# Tuning a minibinder against a THAP4-like beta-barrel

The target is a THAP4-like heme-binding beta-barrel domain-containing protein from Pentapetalae.

Target sequence, possibly a single domain: MEDVTATASPDIPMHPAIAPISYLLGTWKGQGEGGFPTINSFSYVEHLNFSHSGKPFIAYTQKTWKLNSGEPMHAESGFWRPKPDGSIEVVISQSTGLVEVQSF

Starting binder sequence: PSLLVLNVPLDEDGRTASFRDPSLDAEVGSRAVDPDGYVLELVAEDEYVVYAPDGTVVARLTLEKV

Backbone model:
Amino acid sequence: MEDVTATASPDIPMHPAIAPISYLLGTWKGQGEGGFPTINSFSYVEHLNFSHSGKPFIAYTQKTWKLNSGEPMHAESGFWRPKPDGSIEVVISQSTGLVEVQSF
Amino acid sequence: PSLLVLNVPLDEDGRTASFRDPSLDAEVGSRAVDPDGYVLELVAEDEYVVYAPDGTVVARLTLEKV
């Protein structure tokens, strides 16, 4: 029997508009090597997180760090917004101060 | 499923190629292109290679859902 004193967050119903990109939802972790073909290649780690609140958009964060030192390399956050014409608008703010709006 | 959404550091200072293709049906061989012409290729399940515009390999990575 479930523990009645524990509170599990109910699943928030997904807005139909994000269904086509709902496979994004969740946490993604990766690791890589870059800087080829130089002799100064480096290893890094990447984390992505996609979430929703029942509204017609997905909230997004992404960060990269150097694997060996943990030094931050890049970070961004924003929203993935399905549009009525079937395209996806992505609104992103980057740690560099750059703001981007892209459509896919 | 494998993503075509990820960022790749191009140098130690954190200059980054950004791939934001939300394709649902990514299969081995699928590619995405960033605004500067870098190419991300899915070369095996959750494994990727990144090419510079001239075709030179500049990165290798994995990405998986946890």

The structures and outcomes described here are a model's predictions, plausible but not verified by measurement.

## Leucine 24 to methionine

Binder Leu24 sits in a loop and rests against target Tyr23. Is methionine here a good idea or a bad idea for binding?

Result: Neither, really. Predicted binding holds steady, and the starting design remains the baseline. Met24 keeps the contact with target Tyr23, so either hydrophobic side chain seems to serve.

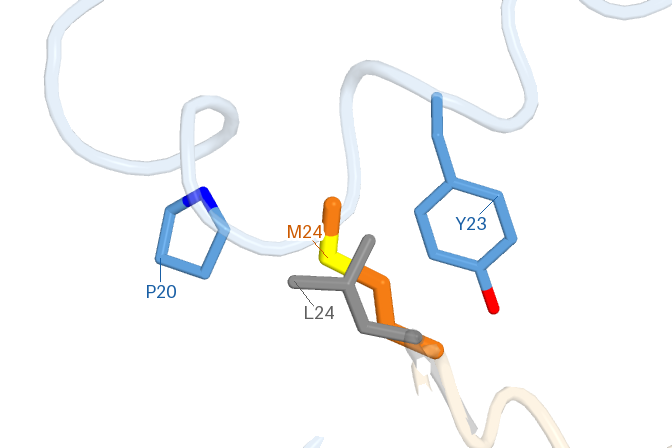
Binder leucine 24 (gray, old) to methionine (orange, new), with target Pro20 and Tyr23 in blue. These views use one predicted model apiece and draw its polar contacts as dashes; the text counts only contacts that most of the models share.

## Leucine 6 to phenylalanine

Leu6, on the binder's first strand, only grazes target Glu46 and Leu48. What is your call on phenylalanine: keep, cut or indifferent?

Result: Cut; predicted binding worsens sharply. Phe6 packs against target Glu46, but binder Pro9 loses target Thr64 and binder Leu63 loses target Leu48. The rigid ring may be too bulky to fit without displacing its neighbors.

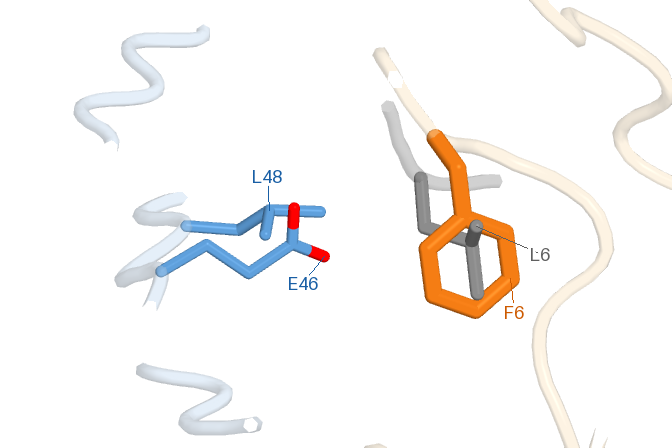
Binder leucine 6 to phenylalanine, beside target Glu46 and Leu48.

## Arginine 20 to phenylalanine

From a binder loop, Arg20 forms salt bridges with target Glu76 and Glu100, hydrogen-bonds to Gln102, and lies against Trp80, Ile92 and Phe104. Is the phenylalanine variant an upgrade or a downgrade?

Result: A predicted downgrade, so arginine stays. Phe20 retains only target Ile92 and Phe104. This patch probably suits arginine because it combines a long hydrocarbon stem with a positive tip, whereas a phenyl ring offers the glutamates no charge.

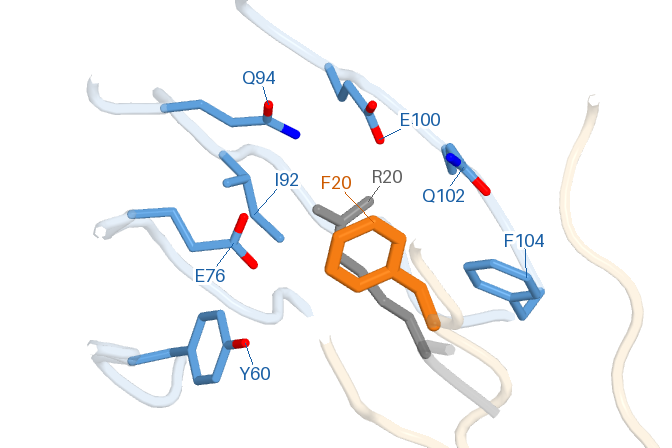
Binder arginine 20 to phenylalanine, with target Glu76, Ile92, Glu100, Gln102 and Phe104.

## Leucine 61 to isoleucine

Leu61, on the binder's sixth strand, lightly brushes target Gln31, Gly32 and Tyr44. Isoleucine: good idea or bad idea?

Result: Neither; modelled binding is about the same, and the baseline keeps leucine. Ile61 settles against target Gly32 and Tyr44, while contacts elsewhere are both gained and lost. These trades may simply cancel out.

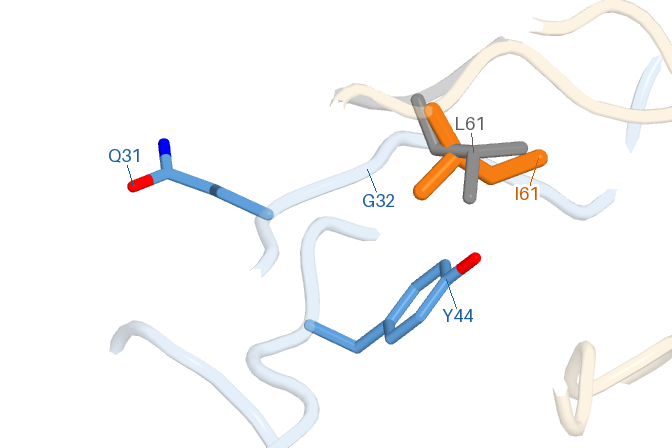
Binder leucine 61 to isoleucine, near target Gln31, Gly32 and Tyr44.

## Proline 9 to isoleucine

Pro9, on the binder's first strand, nestles among target Phe42, Tyr44, Thr64 and Met73. Would you keep isoleucine here, cut it or be indifferent?

Result: Cut; computed binding worsens. Ile9 swaps target Met73 for His74 and adds a backbone hydrogen bond to Tyr44. Meanwhile, binder Asn7 and Arg20 lose their hydrogen bonds to target Gln62 and Gln102, respectively, though each finds another contact. Proline's compact ring may hold this stretch in a better-fitting shape.

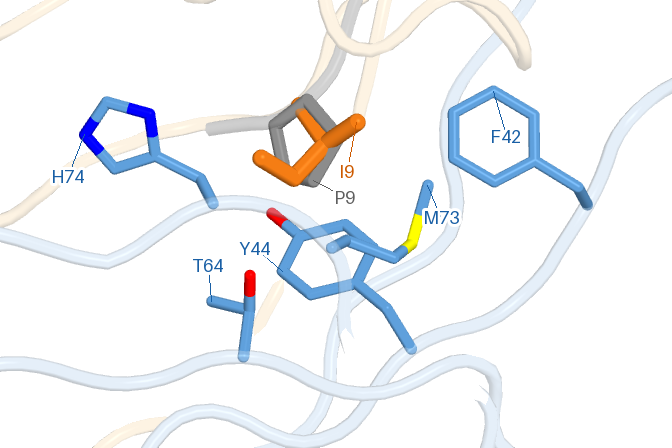
Binder proline 9 to isoleucine, among target Phe42, Tyr44, Thr64, Met73 and His74.

## Asparagine 7 to leucine

On the binder's first strand, Asn7 hydrogen-bonds to target Gln62 and Glu76 and makes a backbone hydrogen bond to Glu46. Is the leucine variant an upgrade or a downgrade?

Result: A downgrade in the model, and it is set aside. Leu7 keeps the backbone bond and touches target Gln62, His74 and Glu76, but its side chain cannot hydrogen-bond. Covering polar groups without partnering them is the likely cost.

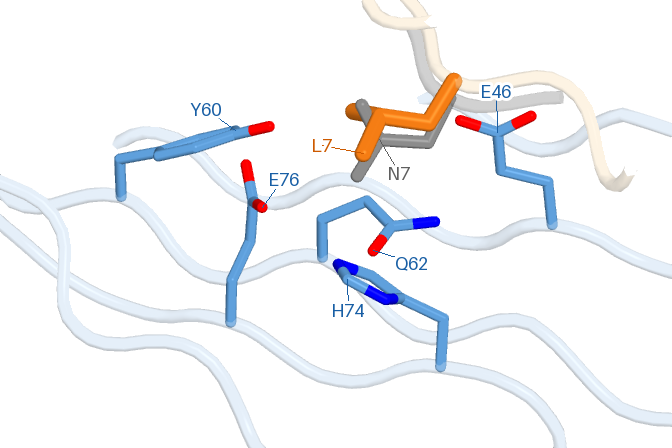
Binder asparagine 7 to leucine, with target Glu46, Gln62, His74 and Glu76.

## Leucine 3 to methionine

Leu3, in the binder's opening loop, leans on target Tyr23 and Trp28. Is methionine a good idea or a bad one?

Result: Good idea; predicted affinity rises, and this design becomes the baseline. Met3 leaves target Tyr23, keeps Trp28 and reaches Leu48 and Phe50. Its longer, unbranched chain probably threads further into this hydrophobic patch. Elsewhere, binder Asp21 now meets target Phe104.

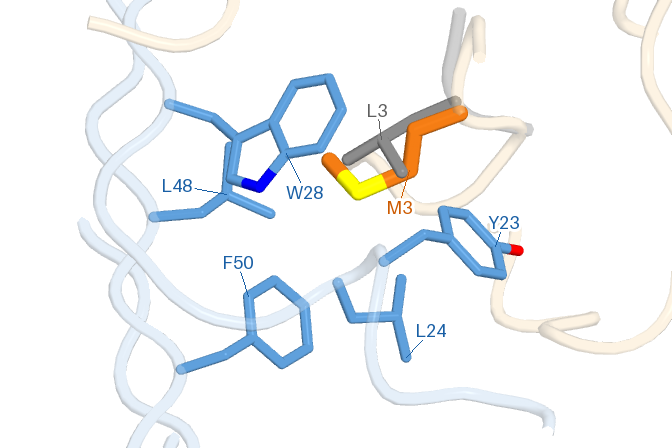
Binder leucine 3 to methionine, among target Tyr23, Leu24, Trp28, Leu48 and Phe50.

## Proline 22 to tyrosine

Binder loop residue Pro22 fits against target Ile21, Trp80, Ile88 and Phe104, with a backbone hydrogen bond to Tyr23. Make a call on tyrosine: keep, cut or indifferent?

Result: Cut; binding is expected to weaken. Tyr22 retains target Trp80 and Phe104 and picks up Val90 and Gln102, but gives up Ile21, Ile88 and the bond to Tyr23. Binder Arg20 also stops packing against target Trp80, suggesting that the larger residue shifts the loop.

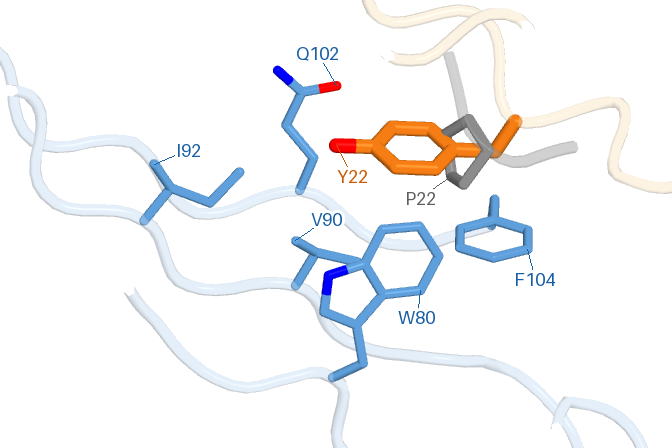
Binder proline 22 to tyrosine, with the old binder overlaid on the new pose near target Trp80, Val90, Gln102 and Phe104.

## Alanine 59 to valine

Ala59, on the binder's sixth strand, scarcely reaches target Glu33, Gly34 and Phe36. For binding, is valine an upgrade or a downgrade?

Result: A predicted upgrade, and Val59 joins Met3 in the baseline. It sits against target Gly34 and Tyr44. Glycine has no side chain, so it likely leaves room that valine can fill, and valine's branched shape also suits a strand. Binder Asn7 changes partners too, so the gain may not be entirely local.

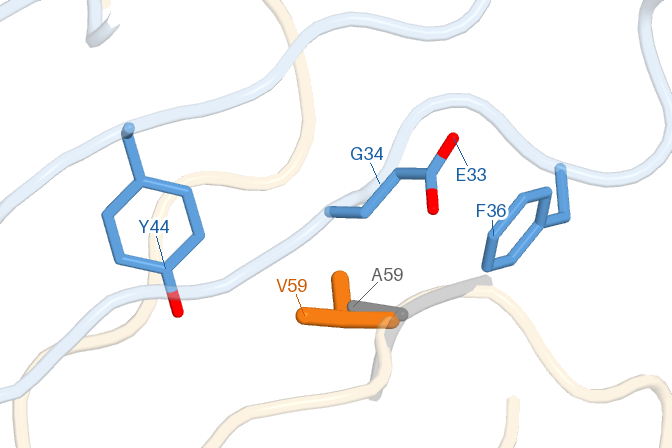
Binder alanine 59 to valine, beside target Glu33, Gly34, Phe36 and Tyr44.

## Glutamate 12 to valine

Glu12, in a binder loop, touches target Phe42 and forms a salt bridge with target Lys66. Valine here: good idea or bad idea?

Result: Bad idea; modelled binding drops steeply, and glutamate stays. Val12 still touches target Phe42 and makes a backbone hydrogen bond to Lys66, but the salt bridge is gone. Losing that charge pairing probably accounts for much of the drop.

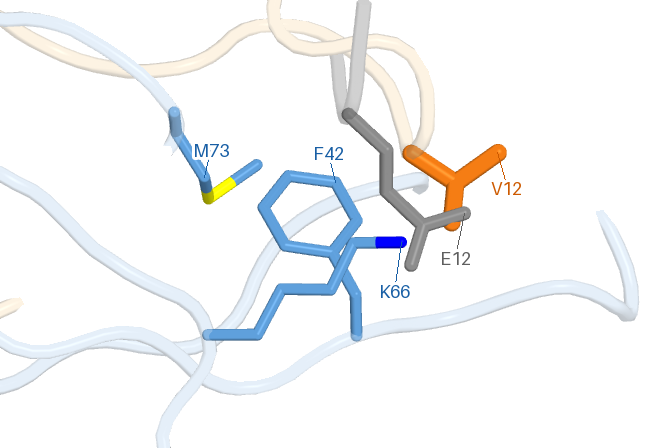
Binder glutamate 12 to valine, near target Phe42, Lys66 and Met73.

## Asparagine 7 to leucine, alongside Met3 and Val59

In the current baseline, binder Asn7 has a backbone hydrogen bond to target Gln62, hydrogen-bonds to His74 and rests on Glu76. In this setting, is leucine one to keep, cut or shrug at?

Result: Cut; predicted binding is far worse. Leu7 lies against target Gln62 and Glu76 but makes no hydrogen bonds to the target. Leucine loses in both backgrounds, which suggests that this site favors a polar residue even when its partners change.

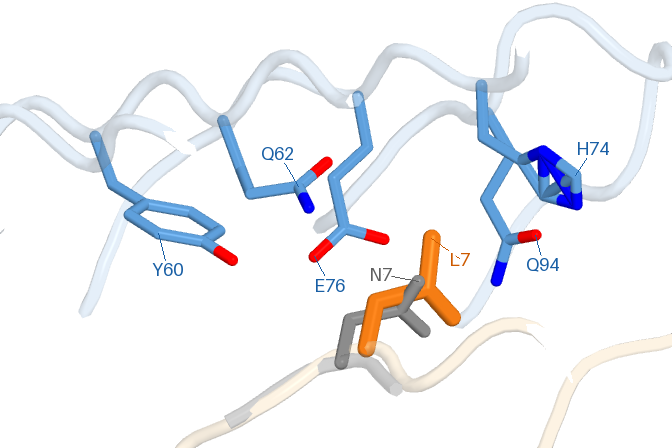
Binder asparagine 7 to leucine, with target Tyr60, Gln62, His74, Glu76 and Gln94.

## Leucine 61 to tyrosine

Binder Leu61 now skims target Gln31, Gly32, Tyr44 and Glu46. Is the tyrosine variant an upgrade or a downgrade?

Result: A computed downgrade, leaving the baseline unchanged. Tyr61 presses against all of these and target Gly30, and hydrogen-bonds to Glu46. However, binder Val5 loses target Phe50, and binder Leu63 loses target Glu46. The ring may win its own contacts at the expense of the wider fit.

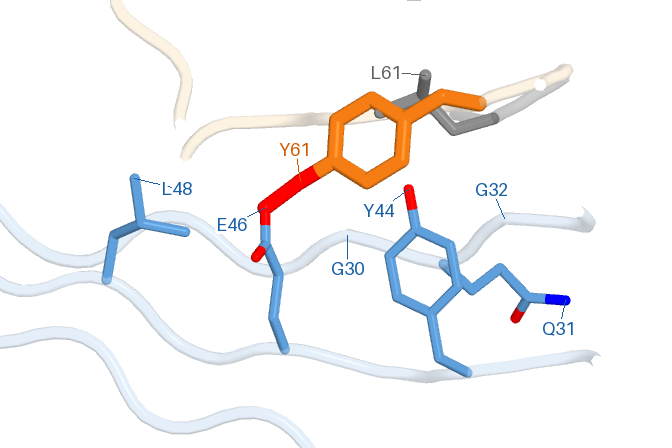
Binder leucine 61 to tyrosine, beside target Gly30, Gln31, Gly32, Tyr44 and Glu46.

## Methionine 3 to leucine

Binder Met3 currently lies against target Leu24, Trp28 and Phe50. With binder Val59 in place, is returning to leucine a good idea or a bad idea?

Result: Bad idea; predicted affinity falls a long way, so methionine remains. Of those partners, Leu3 keeps only target Trp28. The reversal supports the inference that methionine's reach matters here, beyond hydrophobicity alone.

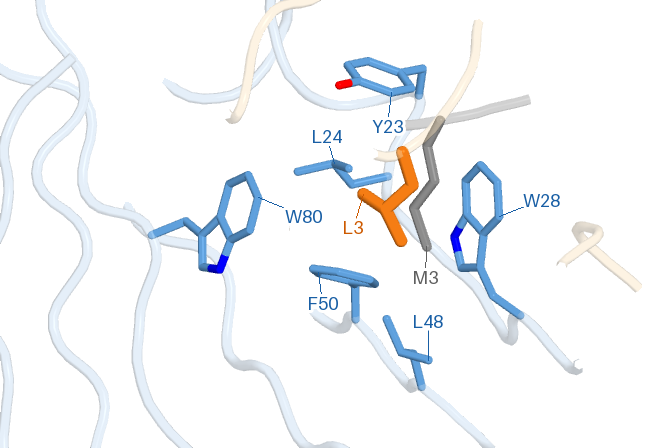
Binder methionine 3 to leucine, with target Leu24, Trp28 and Phe50.

## Aspartate 21 to valine

Asp21 lies between Arg20 and Pro22 in a binder loop and touches target Phe104. Your call on valine: keep, cut or indifferent?

Result: Cut; modelled binding worsens greatly. Although more hydrophobic, Val21 finds no stable contact with the target. Binder Arg20 loses its backbone hydrogen bond to target Trp80, and binder Pro22 loses target Ile88. Aspartate often stabilizes turns, and it may be holding these neighbors in position.

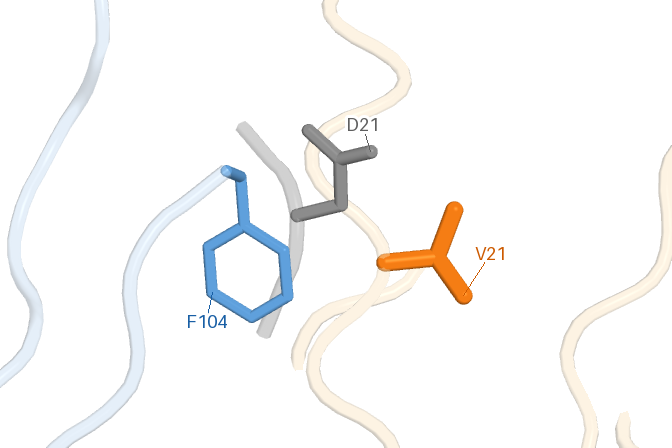
Binder aspartate 21 to valine, near target Phe104.

## Aspartate 21 to glycine

This mutation removes the binder side chain that meets target Phe104. Is it an upgrade or a downgrade?

Result: A large predicted downgrade, so aspartate stays. Gly21 hardly reaches target Phe104, and binder Met3 loses target Leu24, Trp28 and Phe50. With both branched valine and flexible glycine faring poorly, aspartate plausibly supports a loop shape that helps seat the whole binder.

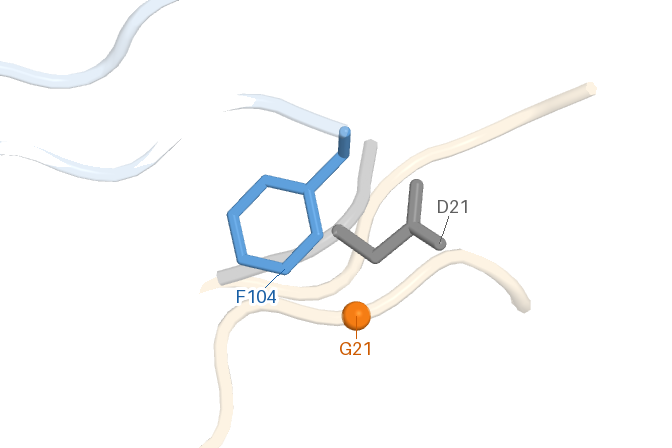
Binder aspartate 21 to glycine, near target Phe104.

## Valine 58 to phenylalanine

On the binder's sixth strand, Val58 pairs backbone to backbone with target Gly35. Is phenylalanine a good idea or a bad idea?

Result: Bad idea; computed binding drops, and valine is retained. Phe58 keeps the pairing and adds packing against target Gly35 and Phe42, so its own contacts do not explain the drop. Farther away, binder Val5 loses target Leu24 and Phe50, perhaps reflecting a shifted fit.

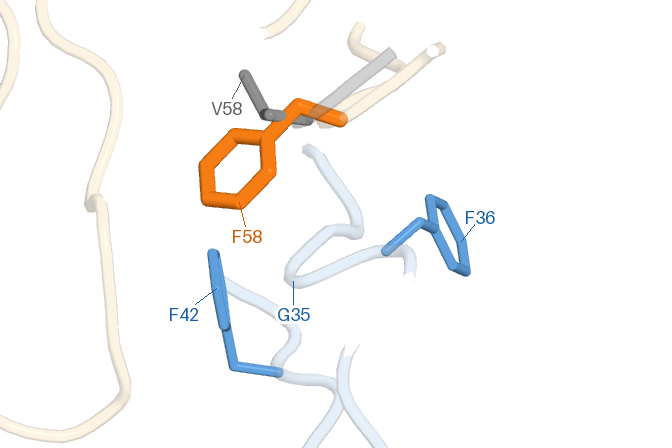
Binder valine 58 to phenylalanine, beside target Gly35, Phe36 and Phe42.

## Leucine 61 to arginine

Binder Leu61 makes only glancing contact with target Gln31, Gly32, Tyr44 and the acidic Glu46. What about arginine: keep, cut or indifferent?

Result: Cut; expected binding is much weaker. Arg61 forms a salt bridge with target Glu46, but binder Val59 loses target Tyr44 and binder Val5 loses target Phe50. Fitting a long, charged side chain here probably costs more than the bridge returns.

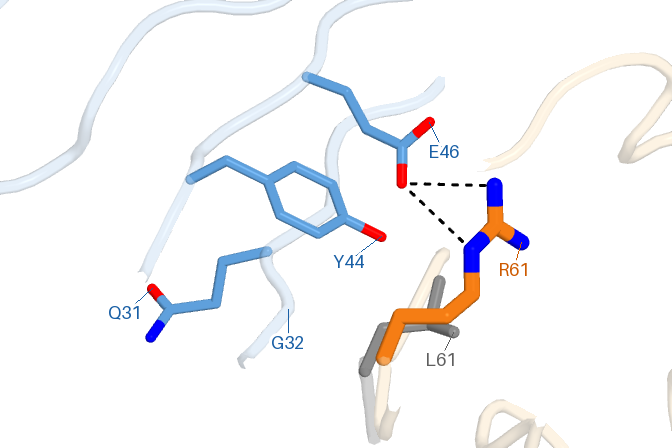
Binder leucine 61 to arginine, with target Gln31, Gly32, Tyr44 and Glu46.

## What this target wants from a binder

The best design carries leucine 3 to methionine and alanine 59 to valine. It is predicted to bind better than the start, and its interface is modelled with confidence.

Final binder sequence: PSMLVLNVPLDEDGRTASFRDPSLDAEVGSRAVDPDGYVLELVAEDEYVVYAPDGTVVVRLTLEKV

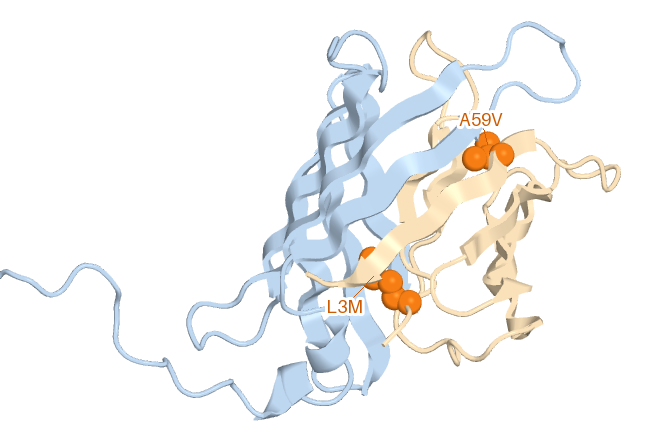
The final complex, with the target in pale blue, the binder in pale orange and the mutated side chains as orange spheres.

The predictions favor a binder whose residues 58 to 66 pair backbone to backbone along target Thr27 to Gly35. Modest aliphatic side chains suit the positions tested there: valine at 58, valine at 59 against target Gly34 and Tyr44, and leucine or isoleucine at 61. At binder position 3, they favor a flexible methionine reaching the hydrophobic patch around target Trp28 and Phe50.

They also favor matching the target's polar groups, with binder Asn7 near target Gln62, His74 and Glu76, binder Glu12 opposite target Lys66, and binder Arg20 bridging to target Glu76 and Glu100. Binder Pro9, Asp21 and Pro22 are worth preserving, probably for shape as well as contact.

The predictions argue against making those polar positions hydrophobic, placing aromatic rings at binder positions 6, 22, 58 or 61, or putting arginine at 61. A side chain that gains contacts of its own can still weaken predicted binding when the rest of the interface gives ground.